A phenylalanine on a strand of the target, the Rho-binding antiterminator from Cytophagales, lay against the sheet of a 94-residue minibinder. All structures and binding effects described here were computed rather than measured.

Target sequence: MLTPFETKIHECLISKRYSKITYFNEYQEFHSVDALIKSIGNHEDSDTIILSTGDEIRLEKVISINGQYAENYKHIEDFTCDC

Starting binder: HNATFLVVDEDSGKILRFTADIKVDKNGNLHVEGLLFDANDPTDPYMKGHFIFDKNGNLIERKYKSPSSRKHLVKKLVKKILKRLRKIIKKLLQ

Computed backbone of the complex, before any changes:
């Protein structure tokens, strides 16, 4: 059974719609891109997503897809606004 | 473009890191979207922010979210972050 986040990735693969993807690169710098998820890859026994930009991003480095947060960052959903 | 810098809370000595993506929209406004987190633990964010500067470098939107237990600290640190961001933004606009 897929986790909710894995389900989201699968939906993005099937829908072929651009998604807002936020992630940390290998230098822990925040990036936000609008891209297609083209495929699921694997690098050194870690799952990755391959984006239409050509980037391959380890799933553990993905923060959110269309506002749905990965498990390690799920607590951000509980933040409250201080607008 | 990315803006990344350390933010120190002098009262506790805690070292935080702000990192953000900067994008230009159709009207020339700069959108800064980023996270403030513990420099030693990127999975422990203190704040998620979205700041917008106009093409003259003036702040026109300040939206951020934080956990309730950290709101006073974050409010103080956001002032520091915005001062640093304005300098970075003005340099980019030269």
């Amino acid at each position: 059974m897929l986790t909710p986040f894995e389900t989201k990735i699968h939906e993005c693969l099937i829908s072929k719609r651009y998604s807002k993807i936020t992630y940390f690169n290998e230098y822990q710098e925040f990036h936000s891109v609008d891209a297609l998820i083209k495929s699921i890859g694997n690098h050194e026994d870690s799952d990755t997503i391959i984006l239409s930009t050509g980037d391959e991003i380890r799933l553990e480095k993905v923060i959110s897809i269309n506002g749905q947060y990965a498990e390690n960052y799920k607590h951000i959903e509980d933040f409250t606004c201080d607008c | 473009h990315n803006a990344t810098f350390l933010v120190v809370d002098e009262d506790s000595g805690k070292i935080l890191r702000f990192t953000a993506d900067i994008k230009v929209d159709k009207n020339g406004n700069l959108h800064v979207e980023g996270l403030l987190f513990d420099a030693n633990d990127p999975t422990d964010p203190y704040m998620k922010g979205h700041f917008i500067f106009d093409k003259n470098g003036n702040l026109i939107e300040r939206k951020y979210k934080s956990p309730s237990s950290r709101k006073h600290l974050v409010k103080k640190l956001v002032k520091k972050i915005l001062k640093r961001l304005r300098k970075i933004i003005k340099k980019l606009l030269q």

That residue, target Phe30, touched binder Thr19, Asp21, Glu33 and Leu35. Farther along, a binder loop carrying Pro45 rested on target His75, Ile76 and Phe79, while binder Tyr64 and Ser66 paired with the backbone of the target's tail.

## Trial 1: Arg17 and Ala20

With lysine in place of Arg17 and valine in place of Ala20, both on its second strand, the design was predicted to be a weaker binder than the start. Arginine had hydrogen-bonded to the backbone of target Tyr27, whereas lysine only grazed target Gln28. Position 20 hardly met the target either way. The lost bond is a plausible cause, but the substitutions were not separated, and neither was kept.

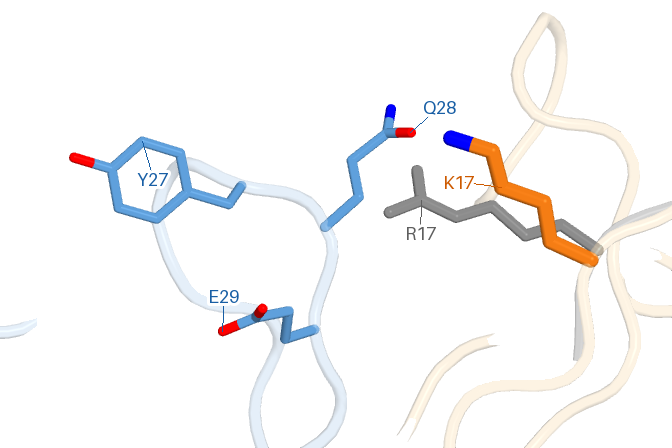
Lysine (orange) in place of binder Arg17 (gray), with target Tyr27, Gln28 and Glu29 in blue. Dashes in these pictures mark polar contacts in a single prediction; the text goes by what most predictions agree on, which may be fewer bonds.

## Trial 2: Asp21

The binder with asparagine in place of Asp21 was expected to bind about as avidly as the start. This second-strand residue lost its hydrogen bond to the backbone of target Ser32 but lay against target Phe30, His31 and Ser32. A polar group of similar shape apparently sufficed without the charge. Aspartate stayed.

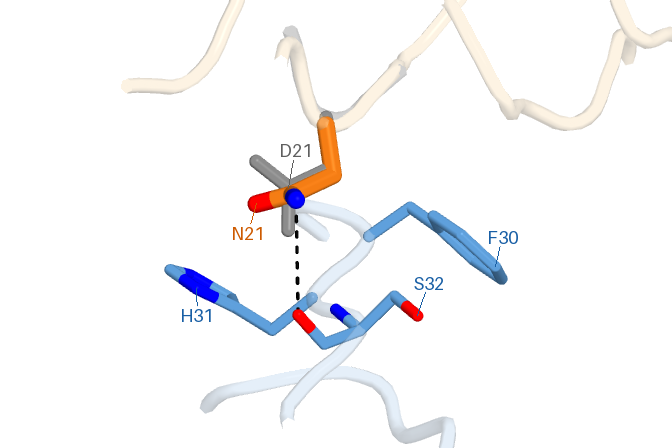
Asparagine in place of binder Asp21, with target Phe30, His31 and Ser32.

## Trial 3: Asp21

In a word, the prediction for leucine in place of Asp21 was worse. Leucine touched target Ser32 but gave up the hydrogen bond and the contacts with target Phe30 and His31. Since asparagine had lost that bond harmlessly, poorer packing or lost polarity seemed the likelier cause. The start remained the best design so far.

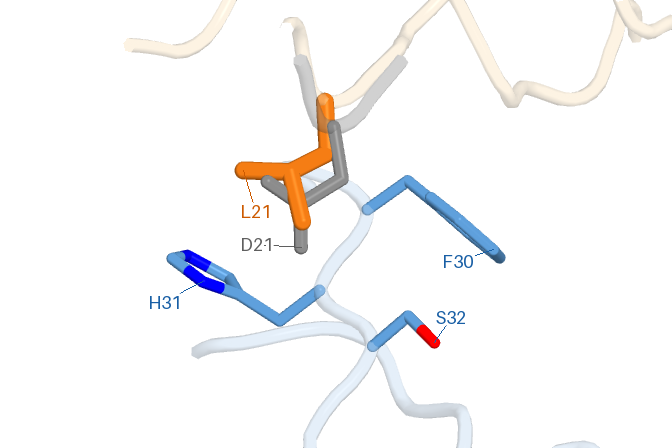
Leucine in place of binder Asp21, with target Phe30, His31 and Ser32.

## Trial 4: Thr19

Serine in place of Thr19 gave a stronger predicted binder, which became the best design so far. On the second strand, serine kept threonine's hydrogen bond to the backbone of target Phe30 while shedding the packing against that residue. Binder Ala39 also gained a backbone hydrogen bond to target Gln28. Removing a methyl group while keeping the hydroxyl may have let the strands settle more comfortably.

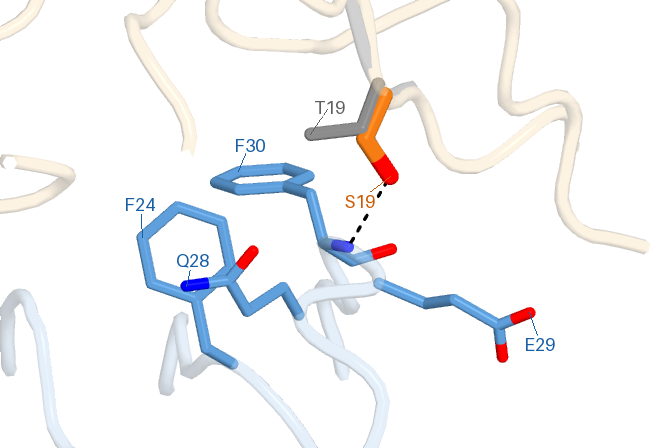
Serine in place of binder Thr19, with target Phe24, Gln28, Glu29 and Phe30.

## Trial 5: Ala20

With glycine in place of Ala20, the binder was expected to bind about as avidly as the best design so far. Both residues merely brushed target Phe30, suggesting that the methyl group offered the interface little. Alanine was retained.

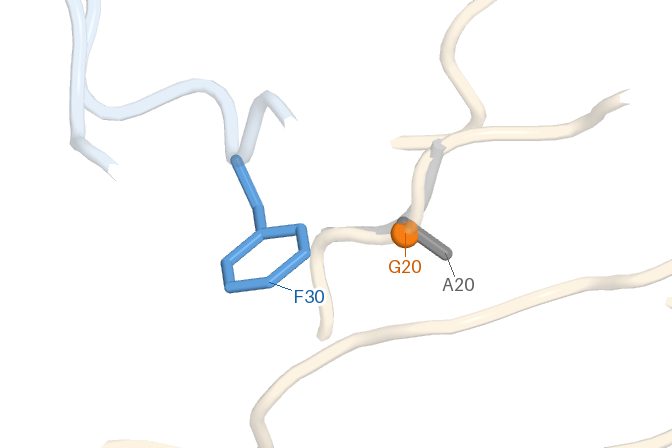
Glycine in place of binder Ala20, with target Phe30.

## Trial 6: Ser19

The computed verdict on tyrosine in place of Ser19 was far worse. The ring lay against target Phe24 and Phe30, but the hydrogen bond to the target backbone vanished, and binder Leu35 lost contact with Phe24. Aromatic packing apparently could not replace a small hydroxyl-bearing group close to the strand, and serine stayed.

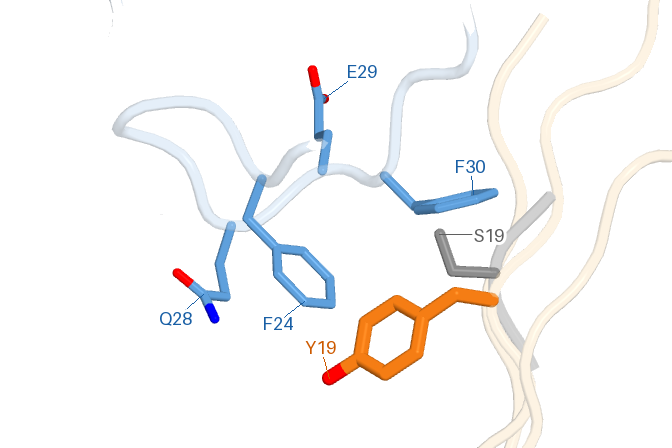
Tyrosine in place of binder Ser19, with target Phe24, Gln28, Glu29 and Phe30.

## Trial 7: Tyr64

Tryptophan in place of Tyr64 gave a binder modelled as about equal to the best design so far. Either fifth-strand residue rested on target Asp82 and bonded to it backbone to backbone, an interaction that needs no particular ring. Binder Ser66 and Lys71 lost polar contacts with Asp82 at no evident net cost. The substitution was not kept.

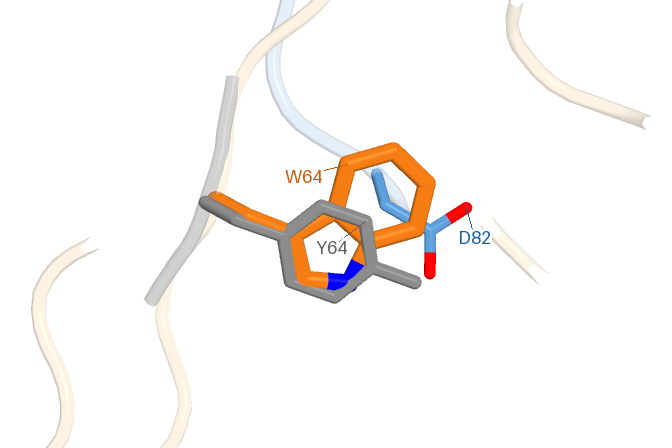
Tryptophan in place of binder Tyr64, with target Asp82.

## Trial 8: Ser19

The binder with arginine in place of Ser19 was expected to bind far less avidly than the best design so far and was dropped. It could not be placed reliably, so its contacts are unknown. A long, charged side chain may not fit where serine had reached the backbone of target Phe30.

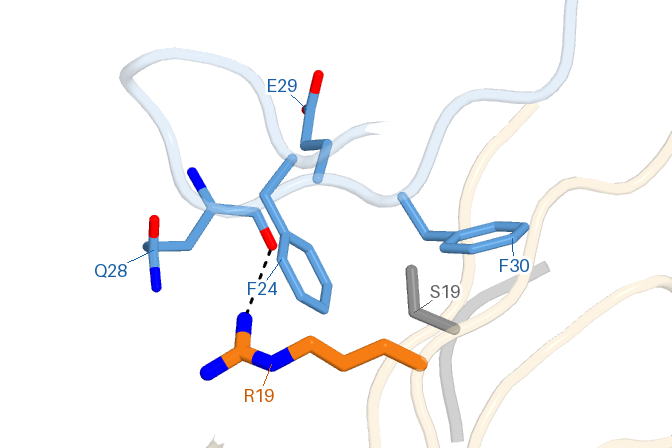
Arginine in place of binder Ser19, with target Phe24, Gln28, Glu29 and Phe30.

## Trial 9: Asp21 and Met47

For tryptophan in place of both Asp21 and Met47, the prediction was worse, and neither was kept. Where aspartate had touched target His31, Trp21 spanned Phe30 through Ser32 and bonded to the Ser32 backbone. On the binder's fourth strand, Trp47 only skimmed the target, as methionine had. Elsewhere, hydrogen bonds to target Gln28 and His75 disappeared, so the added bulk at either position may have shifted the fit.

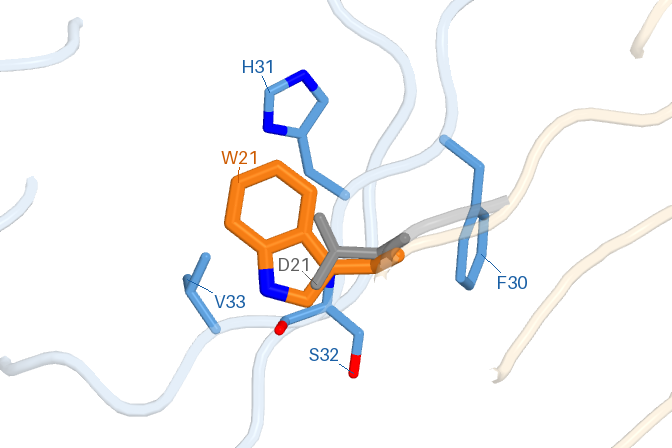
Tryptophan in place of binder Asp21, with target Phe30, His31, Ser32 and Val33.

## Trial 10: Glu33

Asparagine in place of Glu33 made a weaker predicted binder than the best design so far. From the third strand, glutamate had formed a salt bridge with target Lys20, hydrogen-bonded to target Ser32 and leaned on target Phe30. The shorter, neutral asparagine only grazed Phe30. Reach and charge probably both mattered, and glutamate stayed.

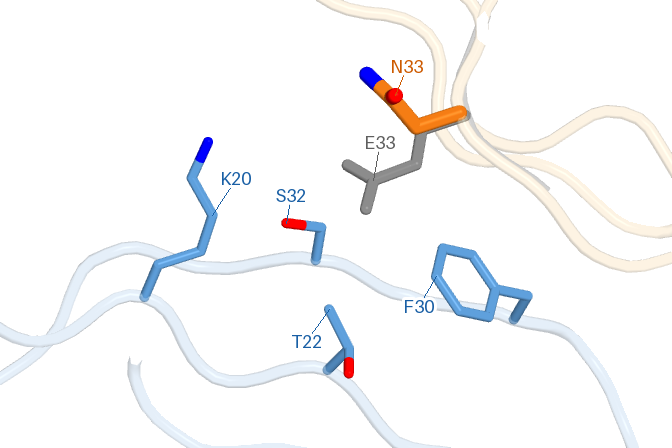
Asparagine in place of binder Glu33, with target Lys20, Thr22, Phe30 and Ser32.

## Trial 11: Leu35 and Met47

With valine in place of Leu35 and alanine in place of Met47, the binder was expected to bind less avidly than the best design so far. Leucine, on the third strand, had bridged target Phe24 and Phe30, while the shorter valine reached only Phe30. Position 47 stayed marginal to target Phe79. Lost hydrophobic packing is a reasonable explanation, though valine was not tried alone. Both were discarded.

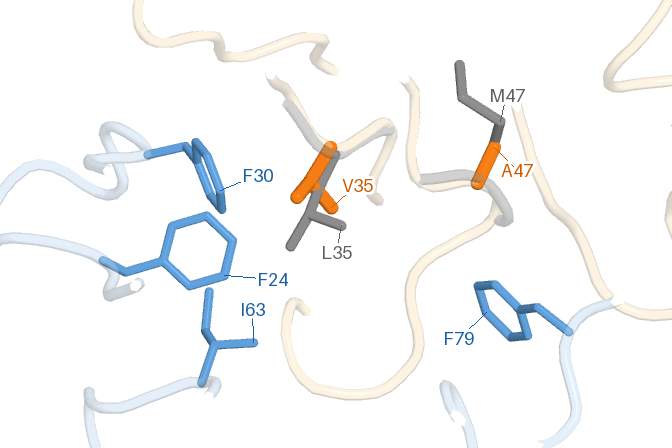
Valine and alanine in place of binder Leu35 and Met47, with target Phe24, Phe30, Ile63 and Phe79.

## Trial 12: Met47 and Ser66

Tryptophan in place of Met47 with glutamine in place of Ser66 was computed to be far worse. Binder Gln66 kept the backbone pairing with target Thr80 but lost serine's hydrogen bonds to target Asp82, while position 47 still scarcely met target Phe79. Serine may suit the tail better, but Trp47 could share the blame. Neither was carried forward.

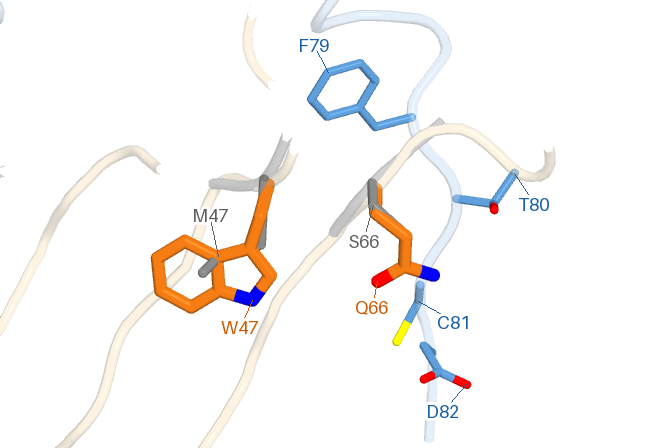
Glutamine and tryptophan in place of binder Ser66 and Met47, with target Phe79, Thr80, Cys81 and Asp82.

## Trial 13: Ser19

Valine in place of Ser19 gave a far weaker predicted binder than the best design so far and was set aside. The modelled arrangement was too uncertain to interpret. Valine resembles threonine in shape but has no hydroxyl, which suggests that the hydrogen bond to target Phe30 mattered.

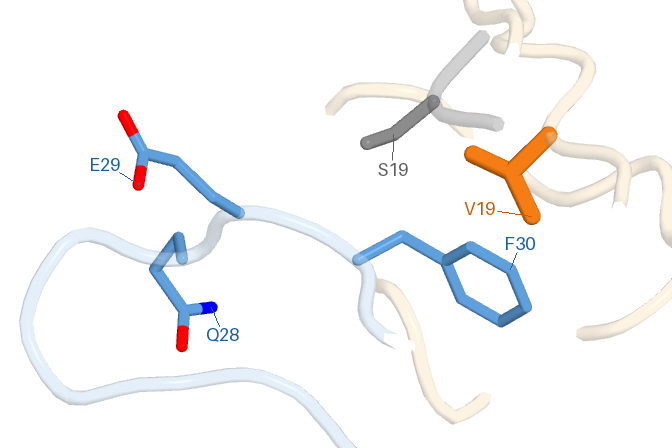
Valine in place of binder Ser19, with target Gln28, Glu29 and Phe30.

## Trial 14: Asp21

The binder with leucine in place of Asp21, now alongside Ser19, was expected to bind far less avidly than the best design so far. Its contact moved from target His31 to Ser32, and binder Glu33 lost its hydrogen bond to Ser32. A branched hydrocarbon again seemed ill suited to this polar stretch, and aspartate stayed.

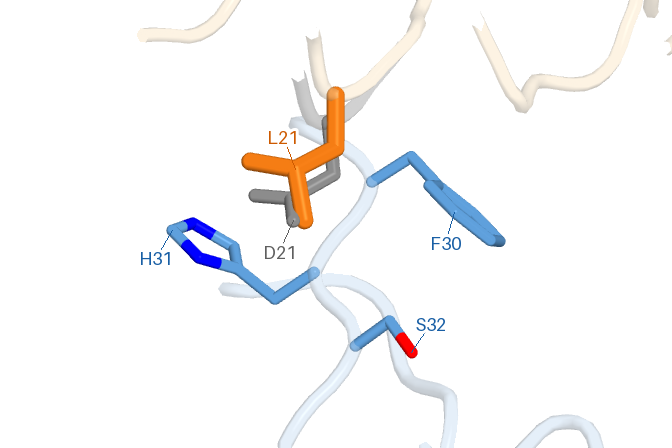
Leucine in place of binder Asp21, with target Phe30, His31 and Ser32.

## Trial 15: Pro45 and Lys48

For valine in place of Pro45 with methionine in place of Lys48, the prediction was better, and this became the best design so far. In the loop, valine kept proline's contacts with target Ile76 and Phe79 and added Tyr73. On the fourth strand, methionine traded lysine's hydrogen bond to target Tyr69 for glancing contacts with Tyr69, Ile76 and Phe79. Both may suit this hydrophobic patch, but neither can be credited alone.

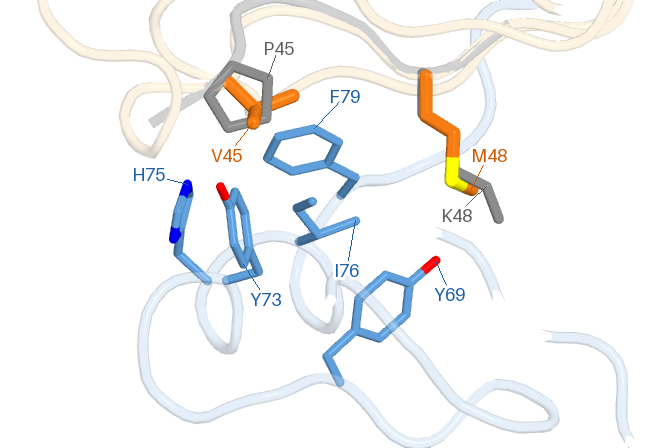
Valine and methionine in place of binder Pro45 and Lys48, with target Tyr69, Tyr73, His75, Ile76 and Phe79.

## Trial 16: Arg62 and Lys90

Lysine in place of Arg62 with leucine in place of Lys90 gave a binder predicted to be about as effective as the best design so far. These positions, on the fifth strand and the helix, made no lasting target contact before or after, which probably explains the result. Neither substitution was kept.

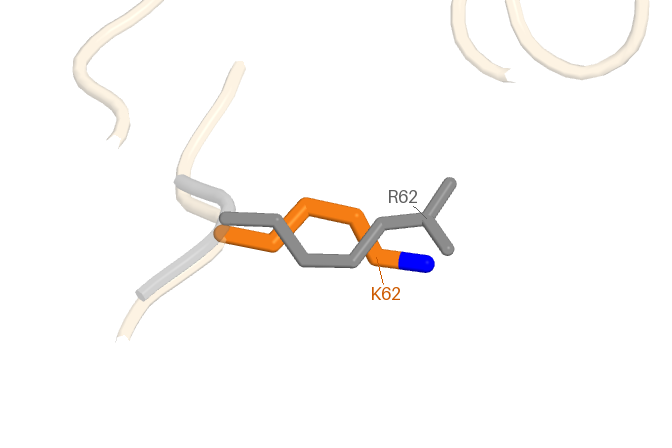
Lysine in place of binder Arg62, with no target residue near enough to draw.

## Trial 17: Val45

With isoleucine in place of Val45, the binder was expected to bind about as avidly as the best design so far. Isoleucine met the same target residues, Tyr73, Ile76 and Phe79, so its extra carbon apparently added little. Valine stayed.

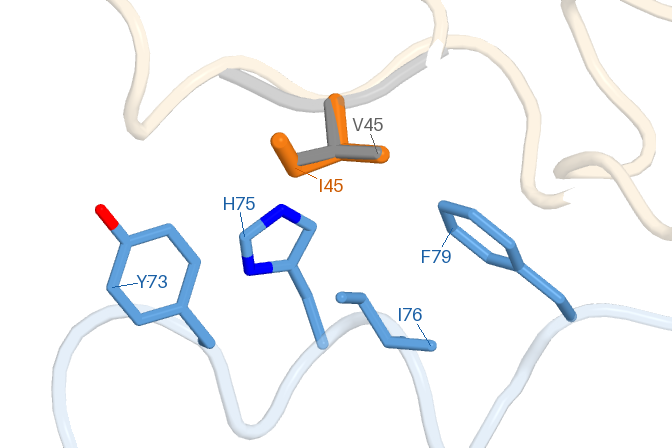
Isoleucine in place of binder Val45, with target Tyr73, His75, Ile76 and Phe79.

## What the target wants

The best design overall came from trial 15 and carried Ser19, Val45 and Met48. It was predicted to bind far better than the start, with a confidently modelled interface.

Final binder: HNATFLVVDEDSGKILRFSADIKVDKNGNLHVEGLLFDANDPTDVYMMGHFIFDKNGNLIERKYKSPSSRKHLVKKLVKKILKRLRKIIKKLLQ

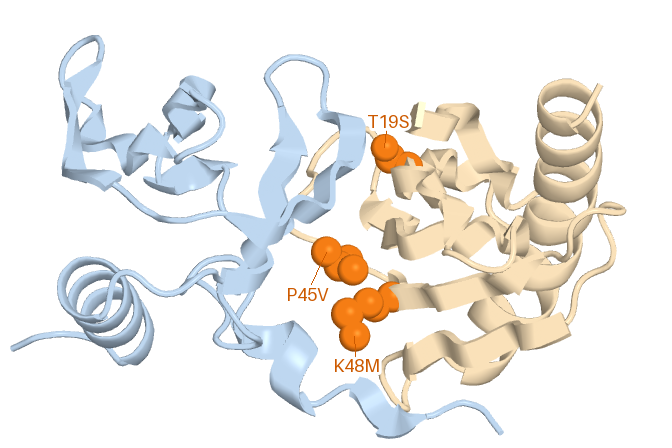
The final complex, with the target pale blue, the binder pale orange and side chains that differ from the start as orange spheres.

Along the target's Phe30 strand, the predictions favor a small hydroxyl-bearing residue at binder position 19, serine above threonine, and a compact polar one, aspartate or asparagine, at 21. They favor glutamate at 33 to reach target Lys20 and Ser32. Less certainly, because the evidence came from paired substitutions, they favor arginine at 17, leucine at 35 across target Phe24 and Phe30, and serine at 66 beside target Asp82. For the patch around target Tyr73, Ile76 and Phe79, they favor valine or isoleucine at binder position 45 together with methionine at 48.

The predictions argue against leucine at 21, the shorter, neutral asparagine at 33 and, most consistently, a bulky or hydroxyl-free side chain at 19.